# Side-chain swaps in a minibinder against a DjlA domain protein

The target is a co-chaperone DjlA N-terminal domain-containing protein from Parvularcula, possibly just one domain of it.

Target sequence: MLHWLTDTHFKGDPSDRPGPVSPEVAAAALLIEAAHRDSNYTEIERDLATSAIMKMFRKDNAEAVALRREAEAAQASAPYMMRYMTAARDLDPDTKEKFITQLWCVIDSDREETVAESMLVSSVIDVLGISRERARSLRPALPRGEG

Starting 69-residue binder: MSFFEALLILFDIAEALGNPKLISLFEELFRSGRFNFESAADHLEEIEDDSPEEVEEKMLEFFEEVKKQ

Predicted starting complex, target first:
């Protein structure tokens, strides 16, 4: 493995890197990413992300909007999905499972699962240490008549 | 080493190098599902003993090649 990676003084100016984000902000950022549709992020997608945050963290609407806006600001300055995945590891186990459920809900809302969405979910499952079988069981059933 | 562990290591390297272009390319390729495990693992093995400057150059070439596919 690369020895110089363990030497923090190699990294250059720390100001060129994003600051740490809380696990809650990180999870919110990942939900926002999943809510994007063909690079679109409108009020519909914001409402999806807000609803997911409310359910996952048991927040009221105002609190969830505040967290969503903090996550949007973080993404605007540092669109680092892998860093958000790493930070989300610090969520407690119950919240990790709620996060997987909400991630599925957001992705399934438009019925057009893309390769990018599949990669996002698979990556989150692996990073959080949740088995593929458990993750599948956390996916809500789709409405009848569509499938 | 799993596929996603390989991707995390690639991202950690890009971030440690502090190169915004590498980070941006990584995110683009990840979102588009362009990475595959075999090529990512081979690339990590190739750069294992390289200096930061060599890694930066080689990783940029690797990401650009993945993008062309």

The target's site includes its N-terminal stretch, from Met1 to Arg17, and a loop and helix running from Pro79 to Arg89. Glu33 and the helical surface from Met119 to Val127 complete it. However believable they look, all structures and binding effects here are computed, not measured.

Each mutant carries one or more swaps in the binder and is compared with the incumbent, the best design so far.

## L8V

Problem: What does a smaller side chain at position 8 do?

Solution: L8V is predicted to be harmless, but brings no gain and is not kept. Leu8, in helix 1, rests against target Met82, while valine only grazes Met82 and Thr86. Close packing here seems dispensable.

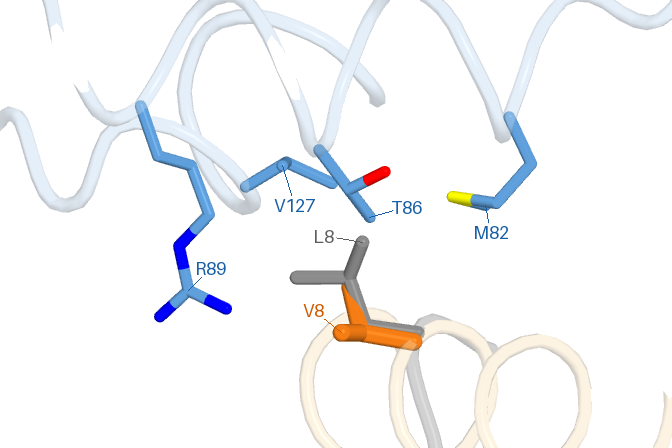
L8V near target Met82 and Thr86, with the old side chain gray, the new one orange and target residues blue. Here and below, any dashes link polar atoms that lie close in one sampled model; only those that persist from model to model count as bonds in the text.

## M1P

Problem: Can the binder begin with proline?

Solution: M1P is predicted to be neutral, so the incumbent stays. Neither residue makes lasting contact with the target from this terminal position.

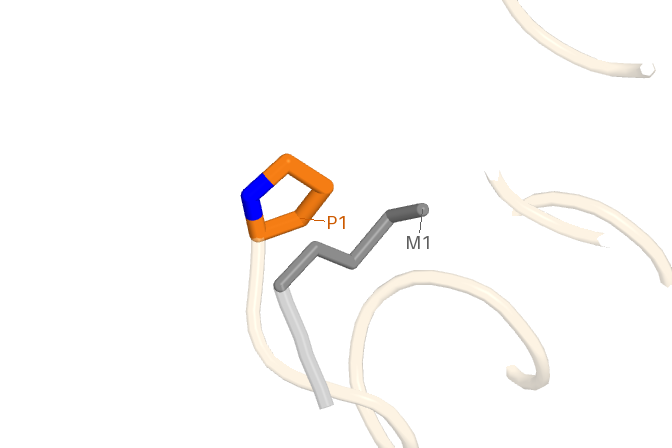
M1P, with no target residue close enough to draw.

## S24D/G33Q/E48D

Problem: How do three polar replacements fare together?

Solution: S24D/G33Q/E48D is predicted to be helpful and becomes the incumbent. In helix 2, Asp24 hydrogen-bonds to target Tyr80, where serine had no steady partner. Loop residue Gln33 lies against target Met119, which glycine hardly reached. In helix 3, Asp48 preserves glutamate's packing and backbone hydrogen bond with target Met1.

Elsewhere, binder Val55 gains contact with target Leu2, and binder Phe30 loses target Ser123. No single swap can take the credit.

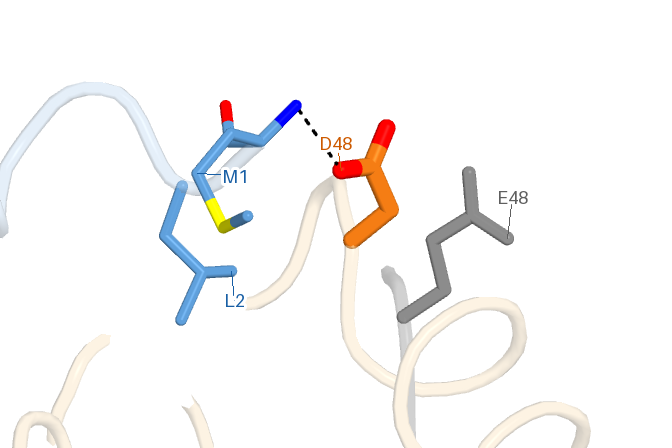
E48D beside target Met1 and Leu2.

## E27Y

Problem: Does an aromatic ring suit position 27?

Solution: E27Y is predicted to be very harmful. Glu27, in helix 2, lies against target Tyr80 and hydrogen-bonds to the backbone of Met81. The mutant has no reliable docked structure, perhaps because bulky tyrosine cannot reproduce the carboxylate's bond.

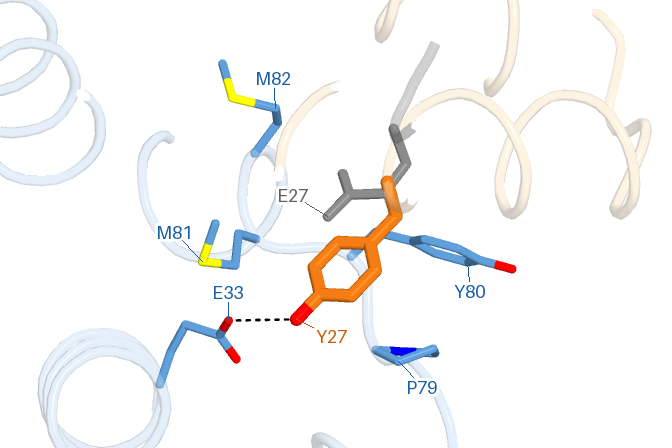
E27Y near target Pro79, Tyr80 and Met81.

## E15K

Problem: What follows a charge reversal in helix 1?

Solution: The predicted effect of E15K is harmful. Glu15 forms salt bridges with target Arg17 and Arg83, and its backbone hydrogen-bonds to Arg17. Lysine probably repels these arginines, though the mutant's placement is uncertain.

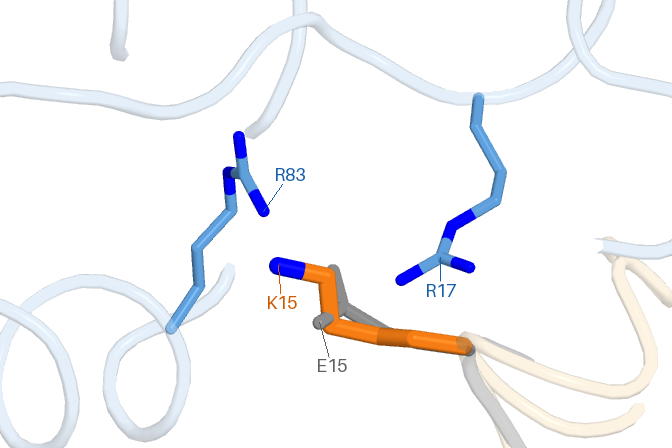
E15K overlaid on the incumbent's pose, with target Arg17 and Arg83.

## A16V

Problem: How does valine compare with alanine at position 16?

Solution: A16V is predicted to be severely harmful. Ala16, in helix 1, makes a backbone-to-backbone hydrogen bond with target Gly12. So close an approach may leave no room for a branched side chain, and no convincing complex emerges.

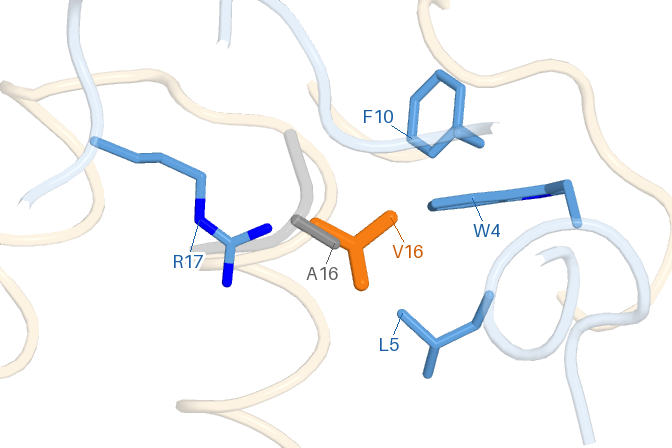
A16V overlaid on the incumbent's pose, near target Trp4, Leu5, Phe10 and Arg17.

## I13V

Problem: What happens when Ile13 loses a methyl group?

Solution: I13V is predicted to be harmless, and the incumbent stands. This helix 1 position trades contact with target Leu2 for Leu5, plausibly a similar hydrophobic fit. Binder Glu15, Pro52 and Val55 lose their links to target Arg17, Phe10 and Leu2, respectively, at no evident net cost.

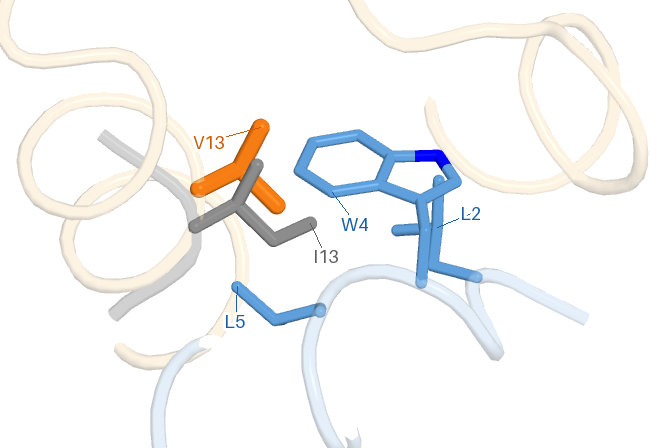
I13V beside target Leu2, Trp4 and Leu5.

## L7E/F11V/P52V

Problem: What comes of changing helices 1 and 4 together?

Solution: L7E/F11V/P52V is predicted to be very harmful. In the incumbent, Leu7 grazes target Met82, Phe11 nestles against Tyr80, Met82 and Arg83, and Pro52, in helix 4, meets Trp4 and Phe10. The mutant cannot be placed confidently. Losing the Phe11 ring is a plausible cause, but any of the swaps could contribute.

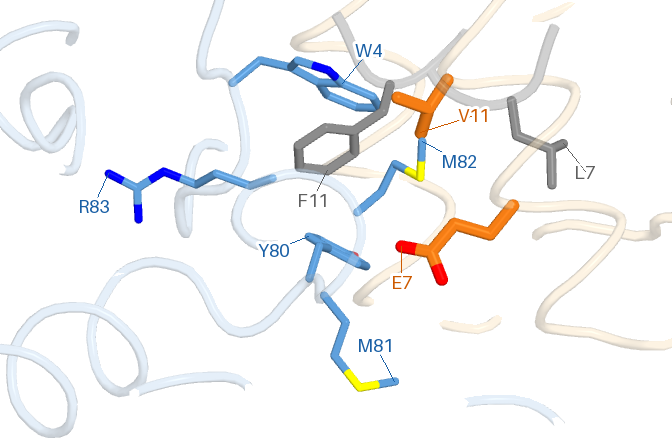
F11V and L7E near target Tyr80, Met82 and Arg83.

## L7N

Problem: Can position 7 take an uncharged polar residue?

Solution: L7N is predicted to be harmful, leaving the binding mode uncertain. Leucine's faint contact with target Met82 hardly explains this. It may instead support the binder's own fold, which asparagine would do less well.

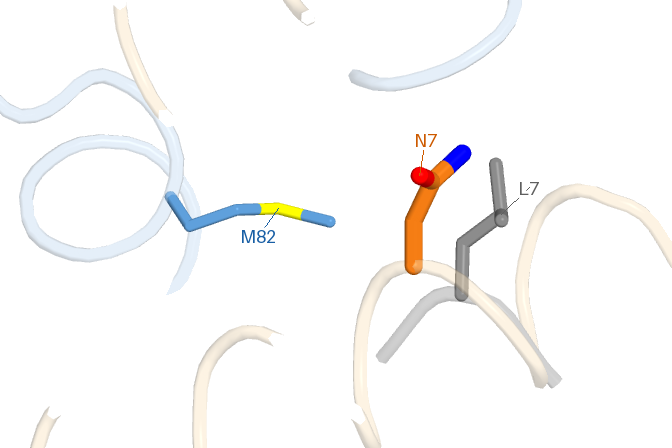
L7N near target Met82.

## L17F/E27R/Q33H

Problem: How does a trio of bulkier residues perform?

Solution: A very harmful effect is predicted for L17F/E27R/Q33H, and no dependable pose results. Originally, Leu17 in helix 1 touches target Trp4, Glu27 engages Tyr80 and Met81, and Gln33 meets Met119. Arginine, like tyrosine, probably cannot replace the carboxylate's bond at 27, although its effect is not isolated.

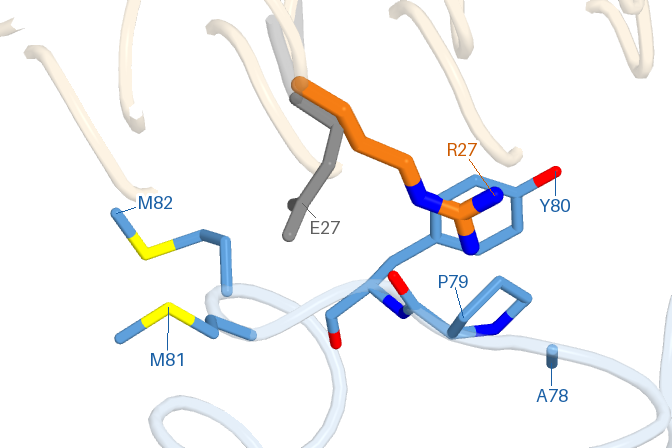
E27R overlaid on the incumbent's pose, near target Pro79, Tyr80 and Met81.

## L8V/E27D

Problem: What if positions 8 and 27 are both shortened?

Solution: L8V/E27D is predicted to be helpful, and both swaps carry forward. Val8 now packs against target Thr86 as well as Met82. Asp27 retains the Tyr80 contact and the hydrogen bond to Met81's backbone. Binder Arg31 gains a hydrogen bond to the backbone of target Pro79, while binder Glu15 loses its salt bridge to Arg17.

The shorter acid may draw helix 2 closer to the target's loop. L8V alone was neutral, which points toward E27D, but that was in a different background.

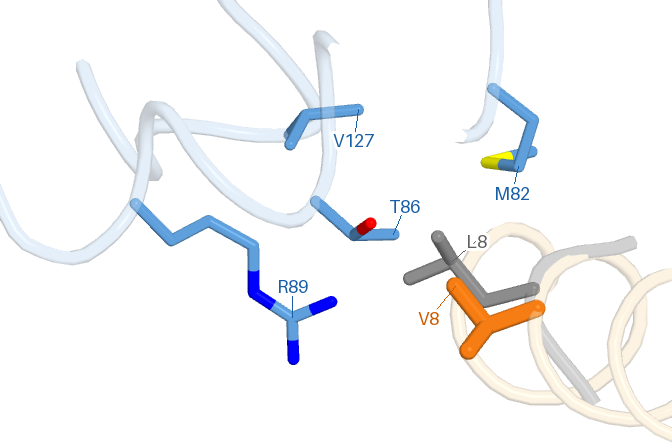
L8V beside target Met82, Thr86, Arg89 and Val127.

## A41E

Problem: Does an extra acid in helix 3 matter?

Solution: A41E is predicted to be harmless, with no benefit to justify keeping it. Neither alanine nor glutamate steadily touches the target.

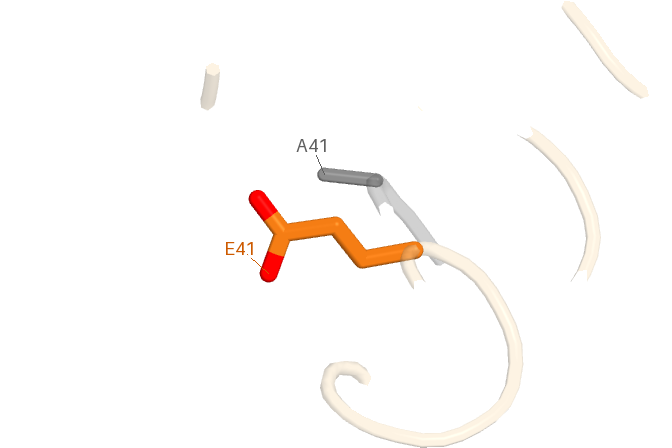
A41E, with no target residue within drawing range.

## D48F

Problem: Can phenylalanine stand in for Asp48?

Solution: D48F is predicted to be strongly harmful and gives no trustworthy complex. Asp48 sits against target Met1, and both acids tried here can hydrogen-bond to its backbone. Phenylalanine's ring cannot, and may also crowd the target's N-terminus.

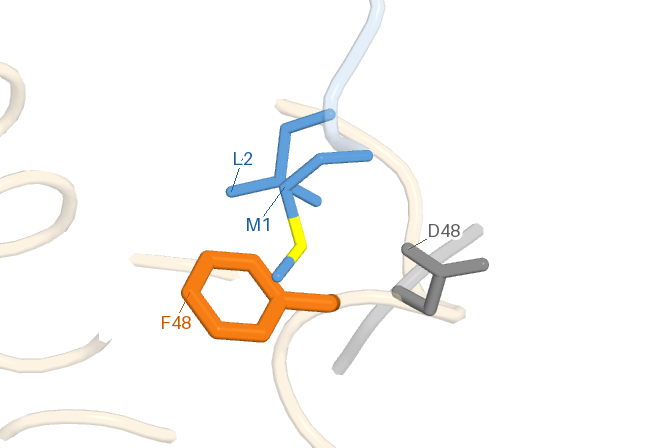
D48F overlaid on the incumbent's pose, with target Met1 and Leu2.

## I23L

Problem: What does moving a side-chain branch do at position 23?

Solution: I23L is predicted to be very helpful, making it the new incumbent. Both isomers pack against target Tyr80 from helix 2, so the contacts do not explain the gain. Leucine may fit the ring better, and it generally favors helices more than isoleucine does.

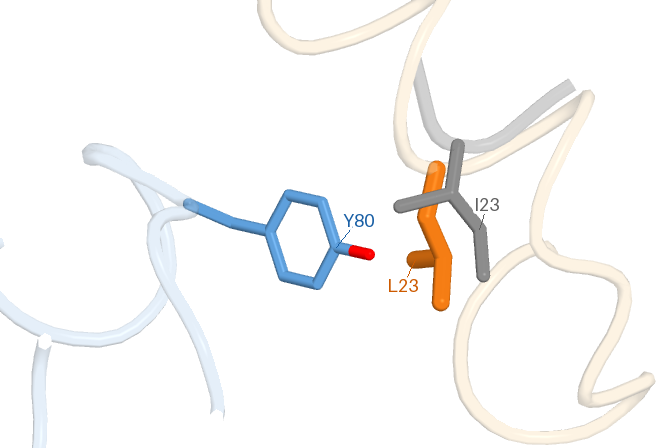
I23L beside target Tyr80.

## F26A/V55M

Problem: What if one hydrophobic residue shrinks while another grows?

Solution: F26A/V55M is predicted to be very harmful. In helix 2, Ala26 loses phenylalanine's contact with target Met82. In helix 4, Met55 keeps target Trp4 but loses Leu2. Binder Asp48 and Asp50 also lose their hydrogen bonds to target Met1 and Trp4, and binder Val8 leaves Thr86. Both patches loosen, and the blame cannot be divided.

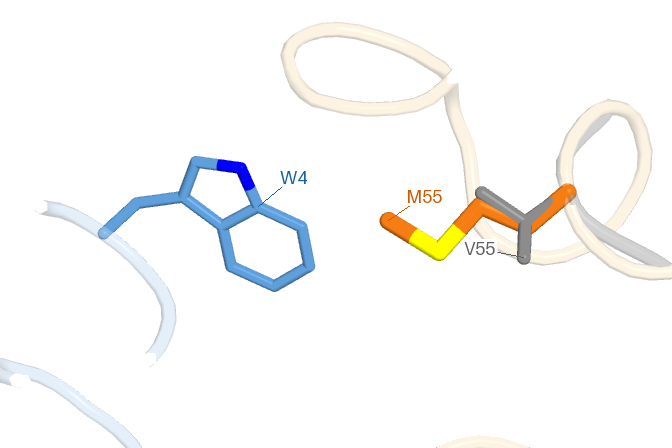
V55M near target Trp4, with the old binder overlaid on the new pose.

## D24N

Problem: How does an amide compare with the acid at position 24?

Solution: Predicted to be neutral, D24N leaves the incumbent in place. Asparagine merely brushes target Tyr80, where aspartate made a hydrogen bond. That bond therefore seems optional.

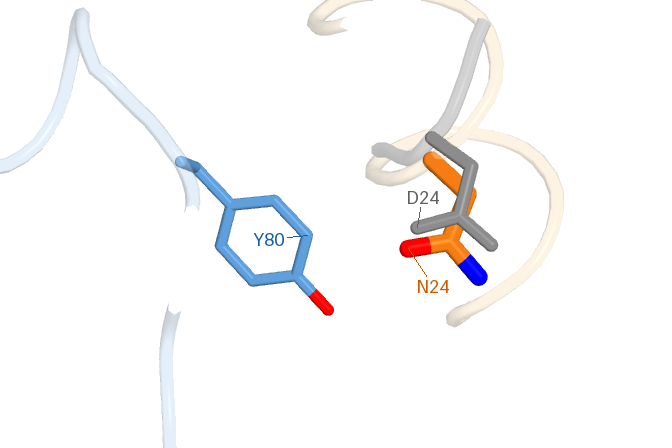
D24N beside target Tyr80.

## F4N

Problem: What does a small polar residue do at position 4?

Solution: F4N is predicted to be harmless, though not an improvement, and is dropped. Phe4, in helix 1, lies against target Asp126 and Val127. Asparagine loses Val127 but touches and hydrogen-bonds to Asp126, which may compensate.

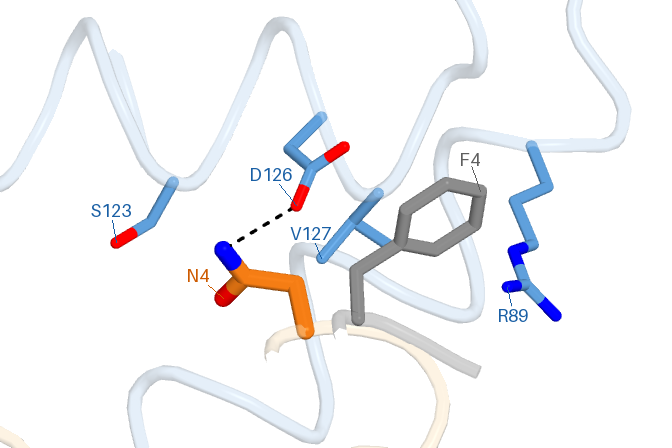
F4N near target Ser123, Asp126 and Val127.

## M1P/N19S/I47V

Problem: How do three peripheral swaps add up?

Solution: M1P/N19S/I47V is predicted to be harmful. Binder loop positions 1 and 19 lack steady target contacts before and after, and position 47, in helix 3, only skims target Leu2 either way. The contacts offer no explanation.

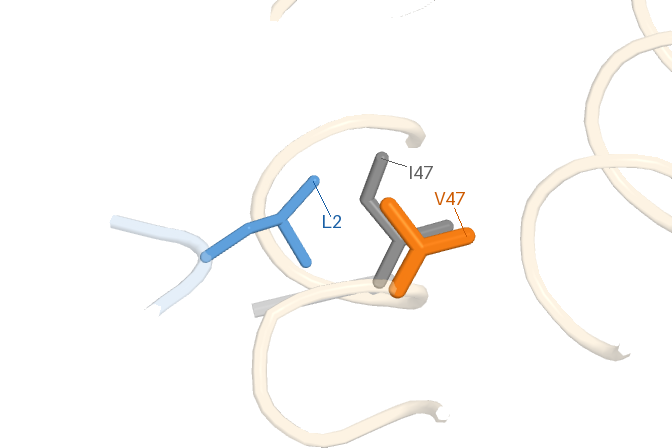
I47V near target Leu2.

## F11M/D27R

Problem: What do long, flexible residues do at positions 11 and 27?

Solution: F11M/D27R is predicted to be severely harmful, with no credible docking. It removes the Phe11 ring from target Tyr80, Met82 and Arg83, and the Asp27 carboxylate from Met81's backbone. Either loss could be responsible.

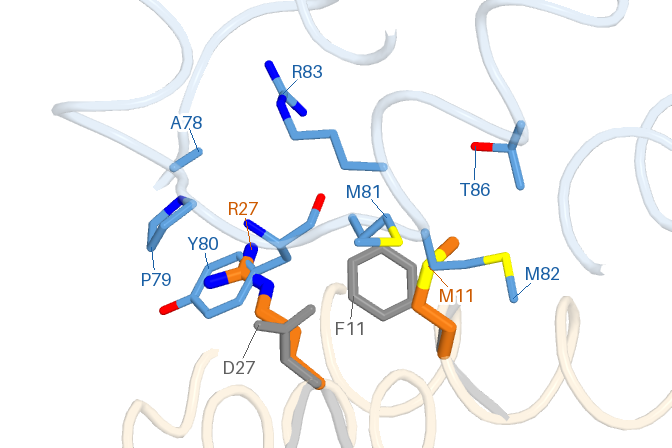
F11M and D27R overlaid on the incumbent's pose, near target Tyr80, Met81, Met82 and Arg83.

## The resulting design

The best design is the I23L mutant, carrying L8V/I23L/S24D/E27D/G33Q/E48D. It is predicted to be far better than the start, and its modelled interface is confident.

Final sequence: MSFFEALVILFDIAEALGNPKLLDLFDELFRSQRFNFESAADHLEEIDDDSPEEVEEKMLEFFEEVKKQ

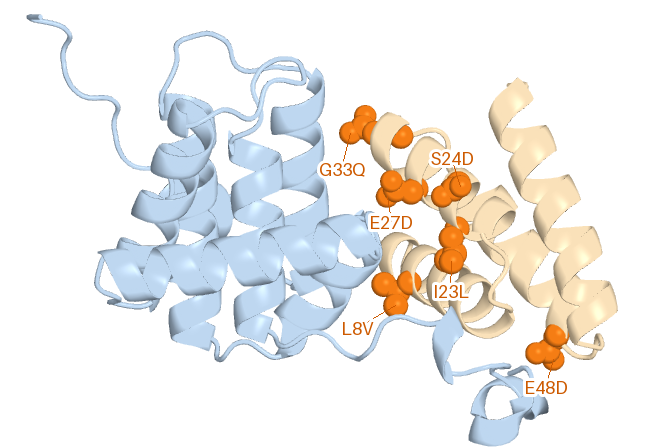
The final complex, with the target pale blue, the binder pale orange and side chains that differ from the start as orange spheres.

## What this target wants

The predictions favor hydrophobic cover for target Tyr80, Met81 and Met82, supplied by binder Phe11, Leu23, Phe26 and Phe30. Leucine at 23 has the clearest support, while Phe11 and Phe26 were changed only in combinations and Phe30 never. A second hydrophobic patch, binder Ile13, Leu17, Pro52 and Val55, meets target Leu2, Trp4, Leu5 and Phe10.

They also favor acids at binder position 27 for the backbone of target Met81, at 48 for the backbone of Met1, and at 15 opposite Arg83. Alanine is preferred at 16 and leucine at 7. Binder positions 1, 4, 8, 13, 24 and 41 tolerate the single swaps tried.

The models argue against bulky replacements for the acids at 27 and 48, positive charge at 15, branching at 16 and polar residues at 7.